# Mutations in a minibinder against a LysR family protein from Stella

The surface covered by the binder lay on a regulatory helix-turn-helix LysR family protein from Stella. It combined helical faces with neighbouring strands and loops, and presented small and hydrophobic side chains among polar and charged ones. All structures and binding outcomes described here were computed, and none was measured.

Target sequence: MSDMDLRQQLRYRTLAAFRLTVETRSATRAAEVLGITQPAVSQLLAGLERAVGFQLFSRGAGRRLEPTGEARLLLEHVSRVLDAMGGLERLAKSLAGAEGRLEDRPIGTPRAWHQQPAE

Starting binder, 64 residues: SLAERVRQAAETFLQILDESGNIKTARFAYIDSLPPELEEELDRIVEEGDLEKARAFFEKYASQ

A model of the two together, with the target as the first chain:
């Protein structure tokens, strides 16, 4: 059960919400950056915390969110995963751009016959 | 409004509690969402593990 639950929580939105909350110390700010609601961030963080089995944040002075030691160690690996996803995205965009966008045929492109824009 | 924020926190709190079975994990429902004095009171309730107090808290402040 927990192995399956952890695998389900290891996805971009959950990991991004975690990293942003560590960086900003604010679930509200993380939500703004991700373009989702604060309750959605809360659900993502709760799901991750449940899956890993340890607390991700405590309250620091002045009620600020403080990442736990476990969360800081987890963040090191989360950051590598997120960076790798970014690299994959950049590679995919580069490959699509090198061939000319399959759905967007600018004027005079020699490869226009491969892909027609939706009319 | 404060009442809308409290109602939203209550909904999220109950959802997380139901899914996780852990009242402390449900604290994410109100972190950075409510005025500091209300979050402090909820933190005490959550530390005690007192679900009935949490329910009463949410009912009190959601019913402006």
């Amino acid at each position: 059960m927990s192995d399956m639950d952890l695998r389900q929580q290891l996805r971009y939105r959950t990991l991004a919400a975690f990293r942003l909350t560590v960086e900003t110390r604010s679930a509200t700010r993380a939500a703004e950056v991700l373009g989702i609601t604060q309750p959605a961030v809360s659900q993502l963080l709760a799901g991750l915390e449940r899956a890993v089995g340890f607390q991700l944040f405590s309250r620091g002075a002045g009620r600020r969110l403080e990442p736990t030691g476990e969360a800081r160690l987890l963040l090191e690996h989360v950051s590598r995963v997120l960076d790798a996803m970014g690299g994959l995205e950049r590679l995919a965009k580069s490959l699509a751009g090198a061939e000319g966008r399959l759905e967007d045929r600018p004027i005079g492109t020699p490869r226009a016959w491969h892909q027609q824009p939706a009319e | 409004s404060l009442a809308e924020r409290v109602r939203q926190a209550a909904e999220t709190f109950l959802q997380i509690l139901d899914e996780s079975g852990n009242i402390k994990t449900a604290r994410f429902a109100y972190i950075d969402s409510l005025p500091p004095e209300l979050e402090e009171e909820l933190d005490r309730i959550v530390e005690e593990g007192d679900l009935e107090k949490a329910r009463a808290f949410f009912e009190k402040y959601a019913s402006q």

Every mutation was made in the binder. Each mutant was built on, and compared with, the best design up to that point, called the current lead.

## Gln8 to Phe and Asp43 to Glu

Gln8 to Phe with Asp43 to Glu was predicted to impair binding. Gln8, in the first helix, had rested against target Pro39, while Asp43, in the third, had formed salt bridges with target Arg59 and Arg63. The mutant could not be placed reliably on the target, so it was unclear whether the bulky ring or the longer acid was responsible.

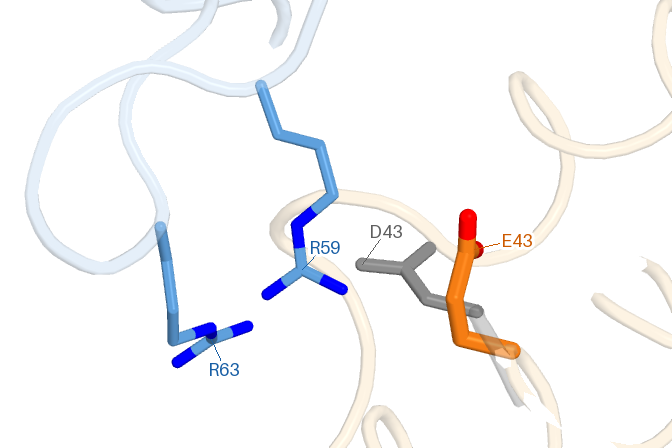
Asp43 to Glu beside target Arg59 and Arg63, with the old side chain in gray, the new one in orange and target residues in blue. Here and below, any dashes link polar atoms that lie close in one sampled model; the text follows the consensus of the predictions, so the two can differ.

## Thr25 to Arg

Thr25 to Arg lowered the predicted affinity. Thr25, in the second helix, had touched target Ala46 and hydrogen-bonded to target Glu49. Arginine could in principle pair with that glutamate, but no dependable binding geometry emerged. A long cation may have been poorly suited to a spot so near target Arg50.

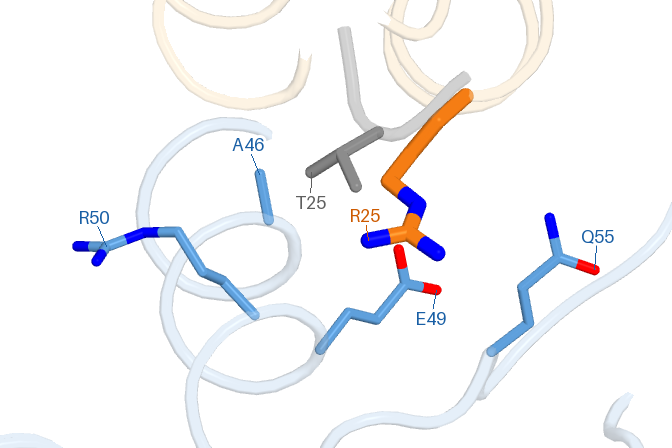
Thr25 to Arg with target Ala46, Glu49, Arg50 and Gln55.

## Phe28 to Ser and Ser33 to Tyr

With Phe28 to Ser and Ser33 to Tyr, the modelled interaction was disfavoured. Phe28, in the second helix, had nestled among target Ser42, Leu45, Ala46, Glu49 and Phe57, and loop residue Ser33 had hydrogen-bonded to target Gln38. The mutant's position was uncertain. Serine would leave much of the ring's space empty, although the added tyrosine may also have contributed.

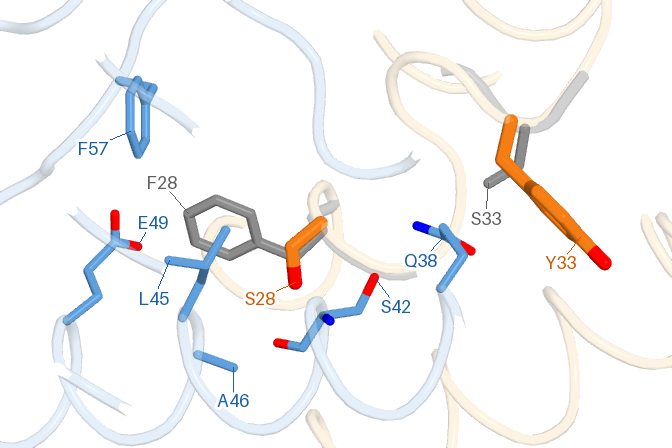
Phe28 to Ser and Ser33 to Tyr, laid onto the earlier design's pose, with target Gln38, Ser42, Leu45 and Phe57.

## Thr12 to Asn and Asp43 to Trp

Thr12 to Asn with Asp43 to Trp gave a looser predicted binder than the current lead. Thr12, in the first helix, had only grazed target Pro39, Ser42 and Gln43. Tryptophan could not reproduce the salt bridges from Asp43 to target Arg59 and Arg63, a plausible cost, but the complex was too uncertain to confirm this.

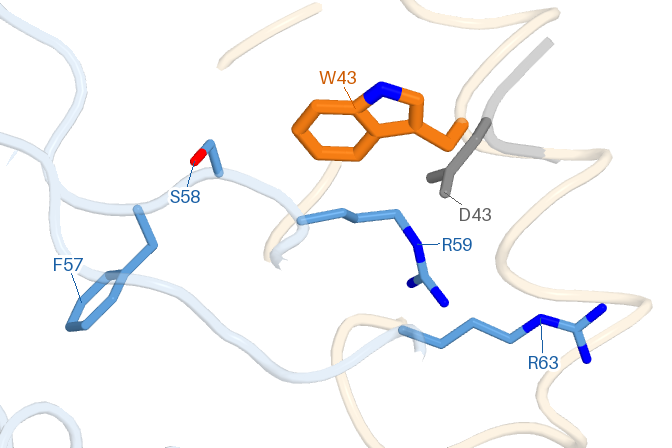
Asp43 to Trp with target Phe57, Ser58, Arg59 and Arg63.

## Phe28 to Tyr

Phe28 to Tyr was predicted to improve binding greatly. The ring kept its contacts with target Ser42, Leu45, Ala46, Glu49 and Phe57, and the backbone hydrogen bond to target Ser42 remained. The side chain now also hydrogen-bonded to target Glu49, suggesting that the hydroxyl added a polar anchor without sacrificing packing. This mutant became the current lead.

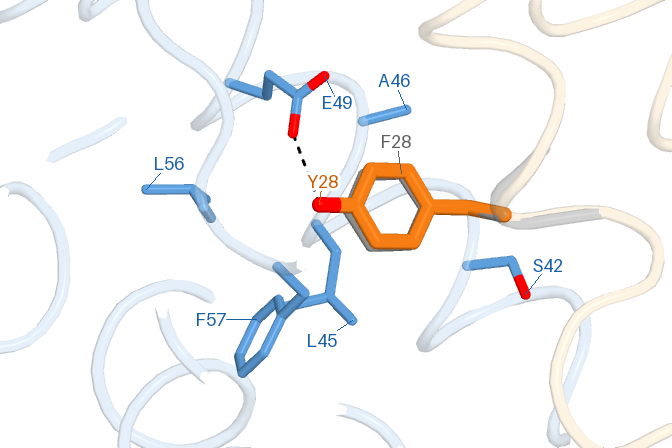
Phe28 to Tyr among target Ser42, Leu45, Ala46, Glu49 and Phe57.

## Tyr28 to Phe and Ile31 to Val

Tyr28 to Phe with Ile31 to Val reduced the computed affinity. The reversion removed the hydrogen bond to target Glu49, while valine, in the loop after the second helix, retained isoleucine's contacts with target Arg59 and Leu65. Given the preceding mutant, the missing hydroxyl was the likelier cause. Tyr28 and Ile31 were retained.

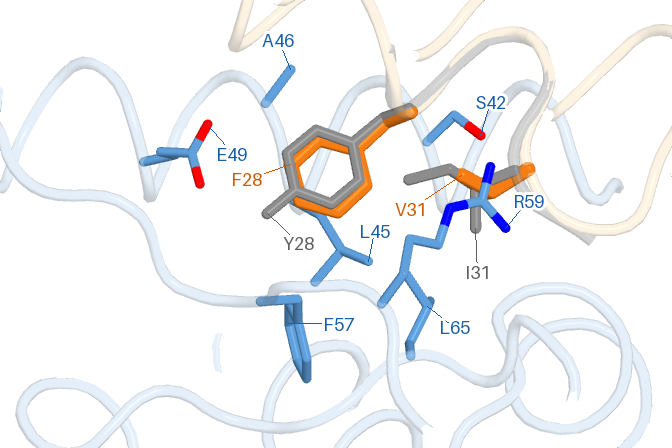
Tyr28 to Phe and Ile31 to Val with target Glu49, Phe57, Arg59 and Leu65.

## Ile31 to Thr and Leu34 to Tyr

Under Ile31 to Thr and Leu34 to Tyr, the predicted interaction was strongly disfavoured. In this loop, Ile31 had leaned on target Arg59 and Leu65, and Leu34 had brushed target Arg63. No trustworthy pose was obtained. A smaller, more polar residue may have covered the target's leucine poorly, but its effect could not be separated from the tyrosine's.

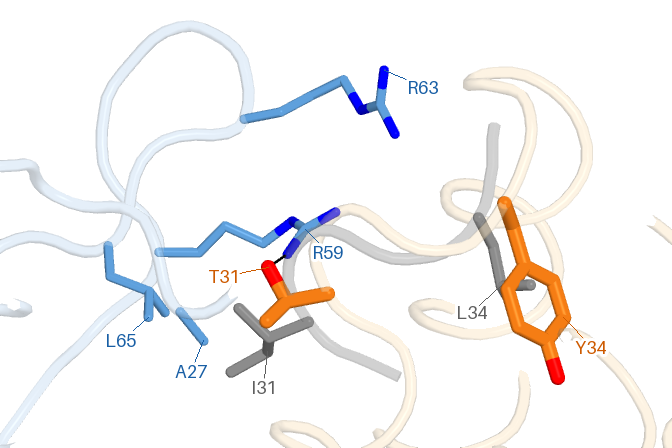
Ile31 to Thr and Leu34 to Tyr with target Ala27, Arg59, Arg63 and Leu65.

## Tyr28 to Gln and Glu39 to Lys

Tyr28 to Gln with Glu39 to Lys produced a much looser predicted binder, with no well-defined placement. Glutamine can donate hydrogen bonds, but lacks the ring that had lain against target Leu45 and Phe57. In the third helix, lysine put a positive charge where Glu39 had paired with target Arg59 and Arg63. Either change could have been costly.

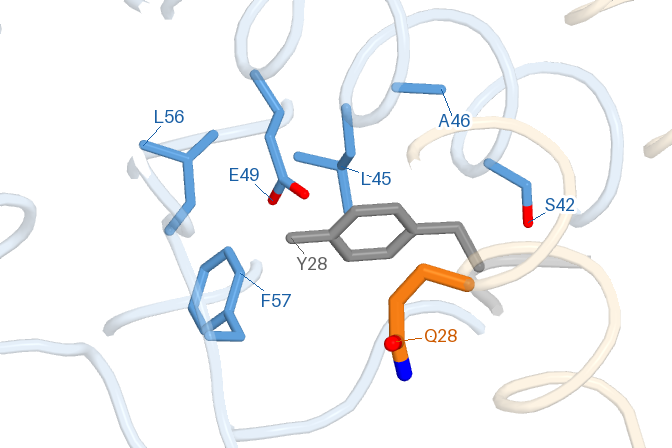
Tyr28 to Gln, laid onto the earlier design's pose, with target Ser42, Leu45, Glu49 and Phe57.

## Ala29 to Thr

Ala29 to Thr was predicted to impair binding severely. Ala29, in the second helix, had made only glancing contact with target Ser42, yet the mutant could not be docked with confidence. The position may have had little room for a larger residue, or the β-branched side chain may have unsettled the helix carrying Tyr28.

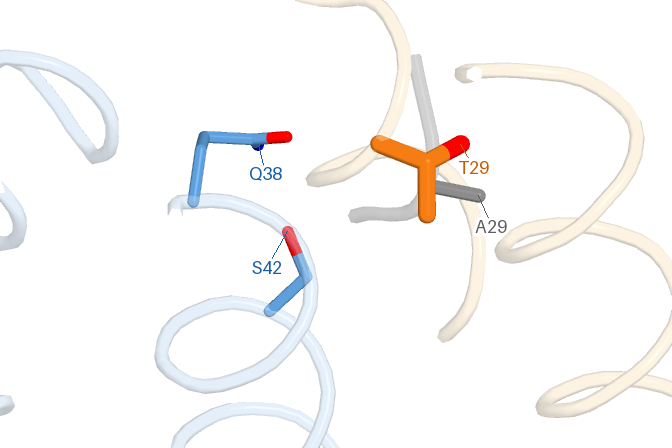
Ala29 to Thr near target Gln38 and Ser42.

## Thr25 to Ile and Glu39 to Leu

Thr25 to Ile with Glu39 to Leu raised the predicted affinity. In the current lead, Thr25 had contacted only target Ala46, whereas isoleucine also reached target Glu49 and Arg50. Leu39 lay against target Arg59, giving up the glutamate's salt bridges to Arg59 and Arg63. Nearby, binder Ile31 exchanged packing against target Arg59 for a backbone hydrogen bond to it, and binder Asp32 settled against target Ala27.

Long charged side chains offer nonpolar stems, which both new residues may have exploited. Neither could be credited alone, and both were carried forward.

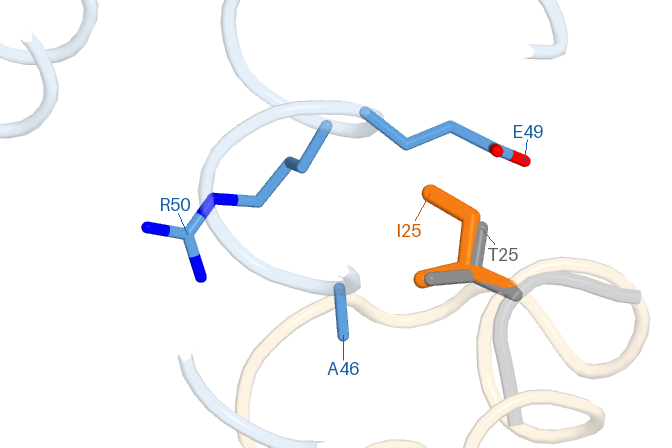
Thr25 to Ile with target Ala46, Glu49 and Arg50.

## Leu39 to Lys

With Leu39 to Lys, the modelled interaction was heavily disfavoured. Leucine's contact with target Arg59 disappeared, lysine found no stable partner, and binder Asp43 lost its salt bridge to target Arg63. Repulsion from the target's arginines was a reasonable inference, since both glutamate and leucine had been accommodated here and both lysine mutants fared poorly.

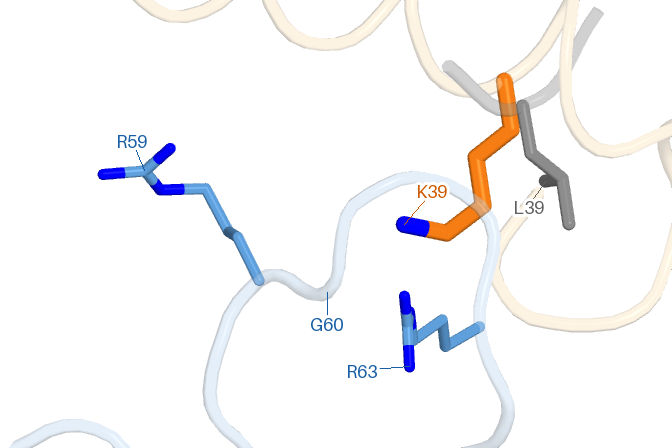
Leu39 to Lys with target Arg59, Gly60 and Arg63.

## Tyr30 to Val

Tyr30 to Val yielded a far weaker predicted binder than the current lead. Tyr30, at the end of the second helix, had only skimmed target Arg59, so its direct contact did not explain the result. The mutant's pose was unreliable, and the ring may have been supporting the binder's own fold.

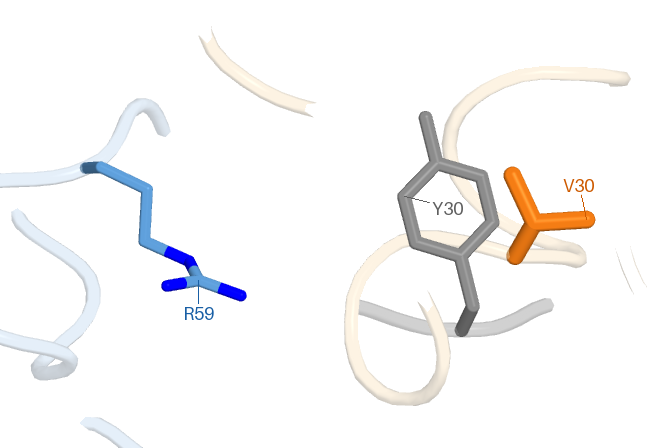
Tyr30 to Val near target Arg59.

## Ala29 to Val and Ile31 to Pro

Ala29 to Val with Ile31 to Pro was predicted to weaken binding sharply, and no credible pose resulted. Ala29 had lightly touched target Gln38 and Ser42, and valine repeated the β-branching tried with threonine. Ile31 had contacted target Leu65 and made a backbone hydrogen bond to target Arg59. Proline, which restricts the backbone and lacks an amide hydrogen, may have disturbed that arrangement.

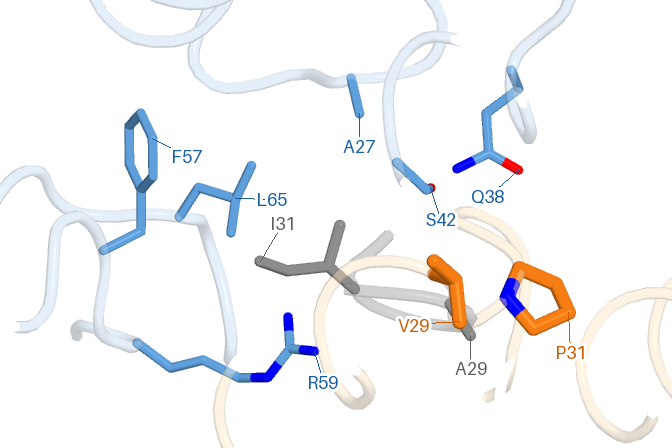
Ala29 to Val and Ile31 to Pro, laid onto the earlier design's pose, with target Gln38, Ser42, Arg59 and Leu65.

## Asp32 to Glu

Asp32 to Glu lowered the computed affinity. Loop residue Asp32 had lain against target Ser26 and Ala27, hydrogen-bonding to Ser26 and to the backbone of target Ala27 and Thr28. Glutamate kept these interactions and added a hydrogen bond to the Thr28 side chain.

Elsewhere, binder Tyr28 gained a hydrogen bond to the backbone of target Phe57 and binder Pro36 met target Arg63, while binder Asp43 lost its salt bridge to that arginine. The longer acid may have shifted the binder, but the contacts did not clearly account for the decline.

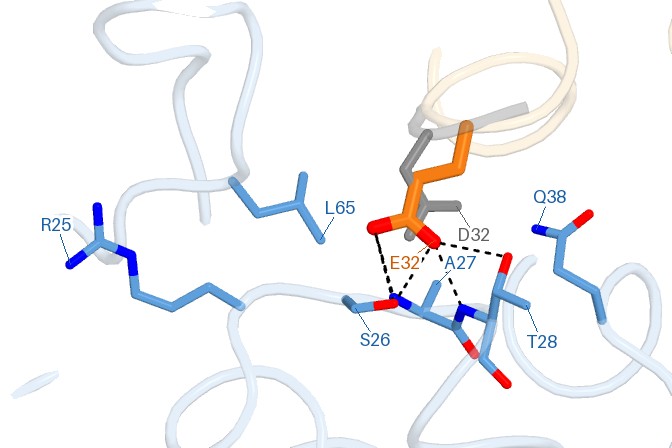
Asp32 to Glu with target Ser26, Ala27 and Thr28.

## Asp50 to Ser

Under Asp50 to Ser, the predicted interaction was favoured. Neither residue at this loop position made a persistent contact with the target, so the interface offered no explanation. An indirect effect on the binder's loop conformation or overall charge was possible. Ser50 was incorporated into the current lead.

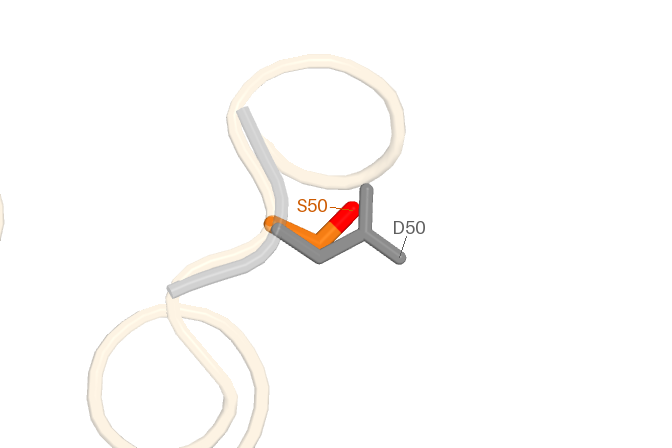
Asp50 to Ser, with no target residue close enough to be drawn.

## Thr12 to Val

Thr12 to Val gave a binder predicted to be about as tight as the current lead. Where threonine had grazed target Pro39, Ser42 and Gln43, the similarly shaped valine sat against Pro39, while binder Ile16 lost contact with target Ser42. These changes may have offset each other. Thr12 was kept.

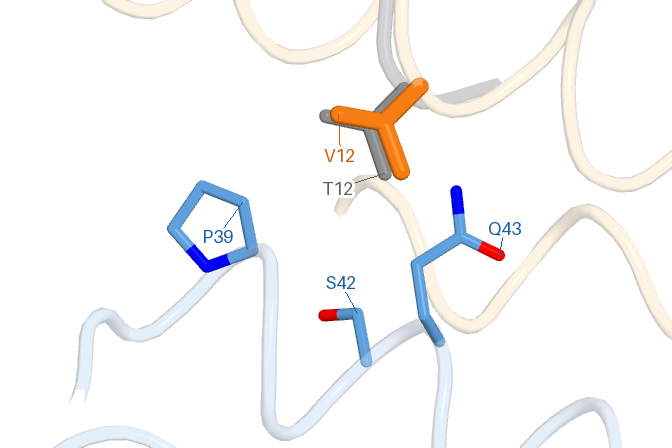
Thr12 to Val with target Pro39, Ser42 and Gln43.

## Arg27 to Lys and Tyr28 to Phe

Arg27 to Lys with Tyr28 to Phe was predicted to impair binding greatly. In the second helix, lysine preserved the salt bridge to target Glu49, but not arginine's contact with target Gln55 or its hydrogen bond to the backbone of target Phe57. Phenylalanine again lacked the hydrogen bond to target Glu49. Binder Ile25 also lost contact with that glutamate, while binder Ile16 gained one with target Gln43.

The missing hydroxyl probably contributed, and lysine's narrower hydrogen-bonding reach may have compounded the loss.

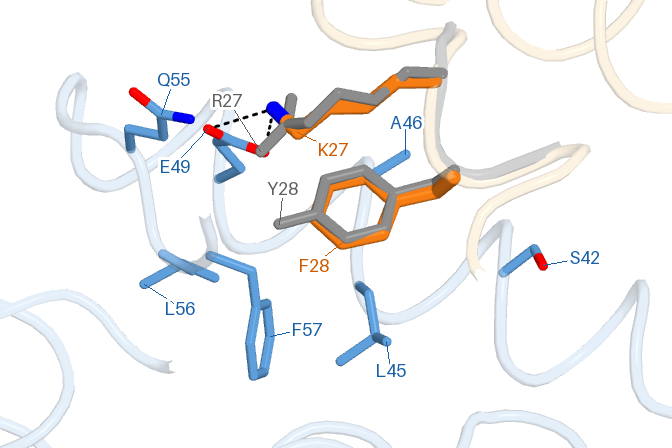
Arg27 to Lys and Tyr28 to Phe with target Glu49, Gln55 and Phe57.

## Leu14 to Phe and Leu42 to Ile

Leu14 to Phe with Leu42 to Ile increased the predicted affinity. These positions, in the first and third helices respectively, had no lasting contact with the target before or after mutation. Altered packing within the binder was a possible explanation, although neither change was isolated. Both were carried forward.

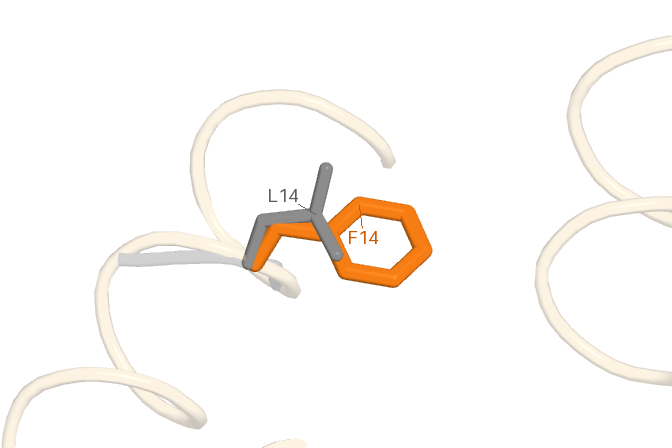
Leu14 to Phe, with no target residue close enough to be drawn.

## The final design

This last mutant was the best design overall. It had a confidently modelled interface and was predicted to bind far better than the starting binder. It carried Leu14 to Phe, Thr25 to Ile, Phe28 to Tyr, Glu39 to Leu, Leu42 to Ile and Asp50 to Ser.

Final sequence: SLAERVRQAAETFFQILDESGNIKIARYAYIDSLPPELLEEIDRIVEEGSLEKARAFFEKYASQ

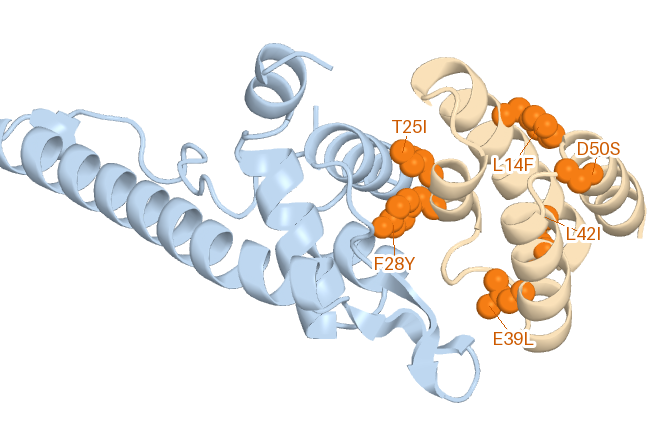
The final complex, with the target in pale blue, the binder in pale orange and side chains that differ from the start as orange spheres.

## What the predictions favoured on this target

The clearest preference was for tyrosine at binder position 28, its ring against target Leu45, Ala46 and Phe57 and its hydroxyl available to target Glu49. The best design flanked it with Arg27, which engaged target Glu49 and the Phe57 backbone, and with hydrophobic Ile25, which spanned target Ala46, Glu49 and Arg50.

In the binder's following loop, the predictions favoured hydrophobic Ile31 against target Arg59 and Leu65, and the short acid Asp32 at target Ser26, Ala27 and Thr28. Target Arg59 was met by nonpolar Leu39 and acidic Asp43, the latter also pairing with target Arg63. The binder's first helix contributed Gln8 against target Pro39, Gln15 hydrogen-bonded to target Gln43, and Ile16 against target Ser42 and Ala46. Support for the residues at binder positions 8, 27, 31 and 43 came only from double mutants, and positions 15 and 16 were never varied.

The predictions argued against arginine at binder position 25, lysine at 39, β-branching at 29, valine at 30 and a longer acid at 32. Mutants lacking a ring at 28 also fared poorly, though each carried a second change. Positions away from the interface were worth varying too, since Ser50 and the Phe14 and Ile42 pair improved predicted binding without steady contact with the target.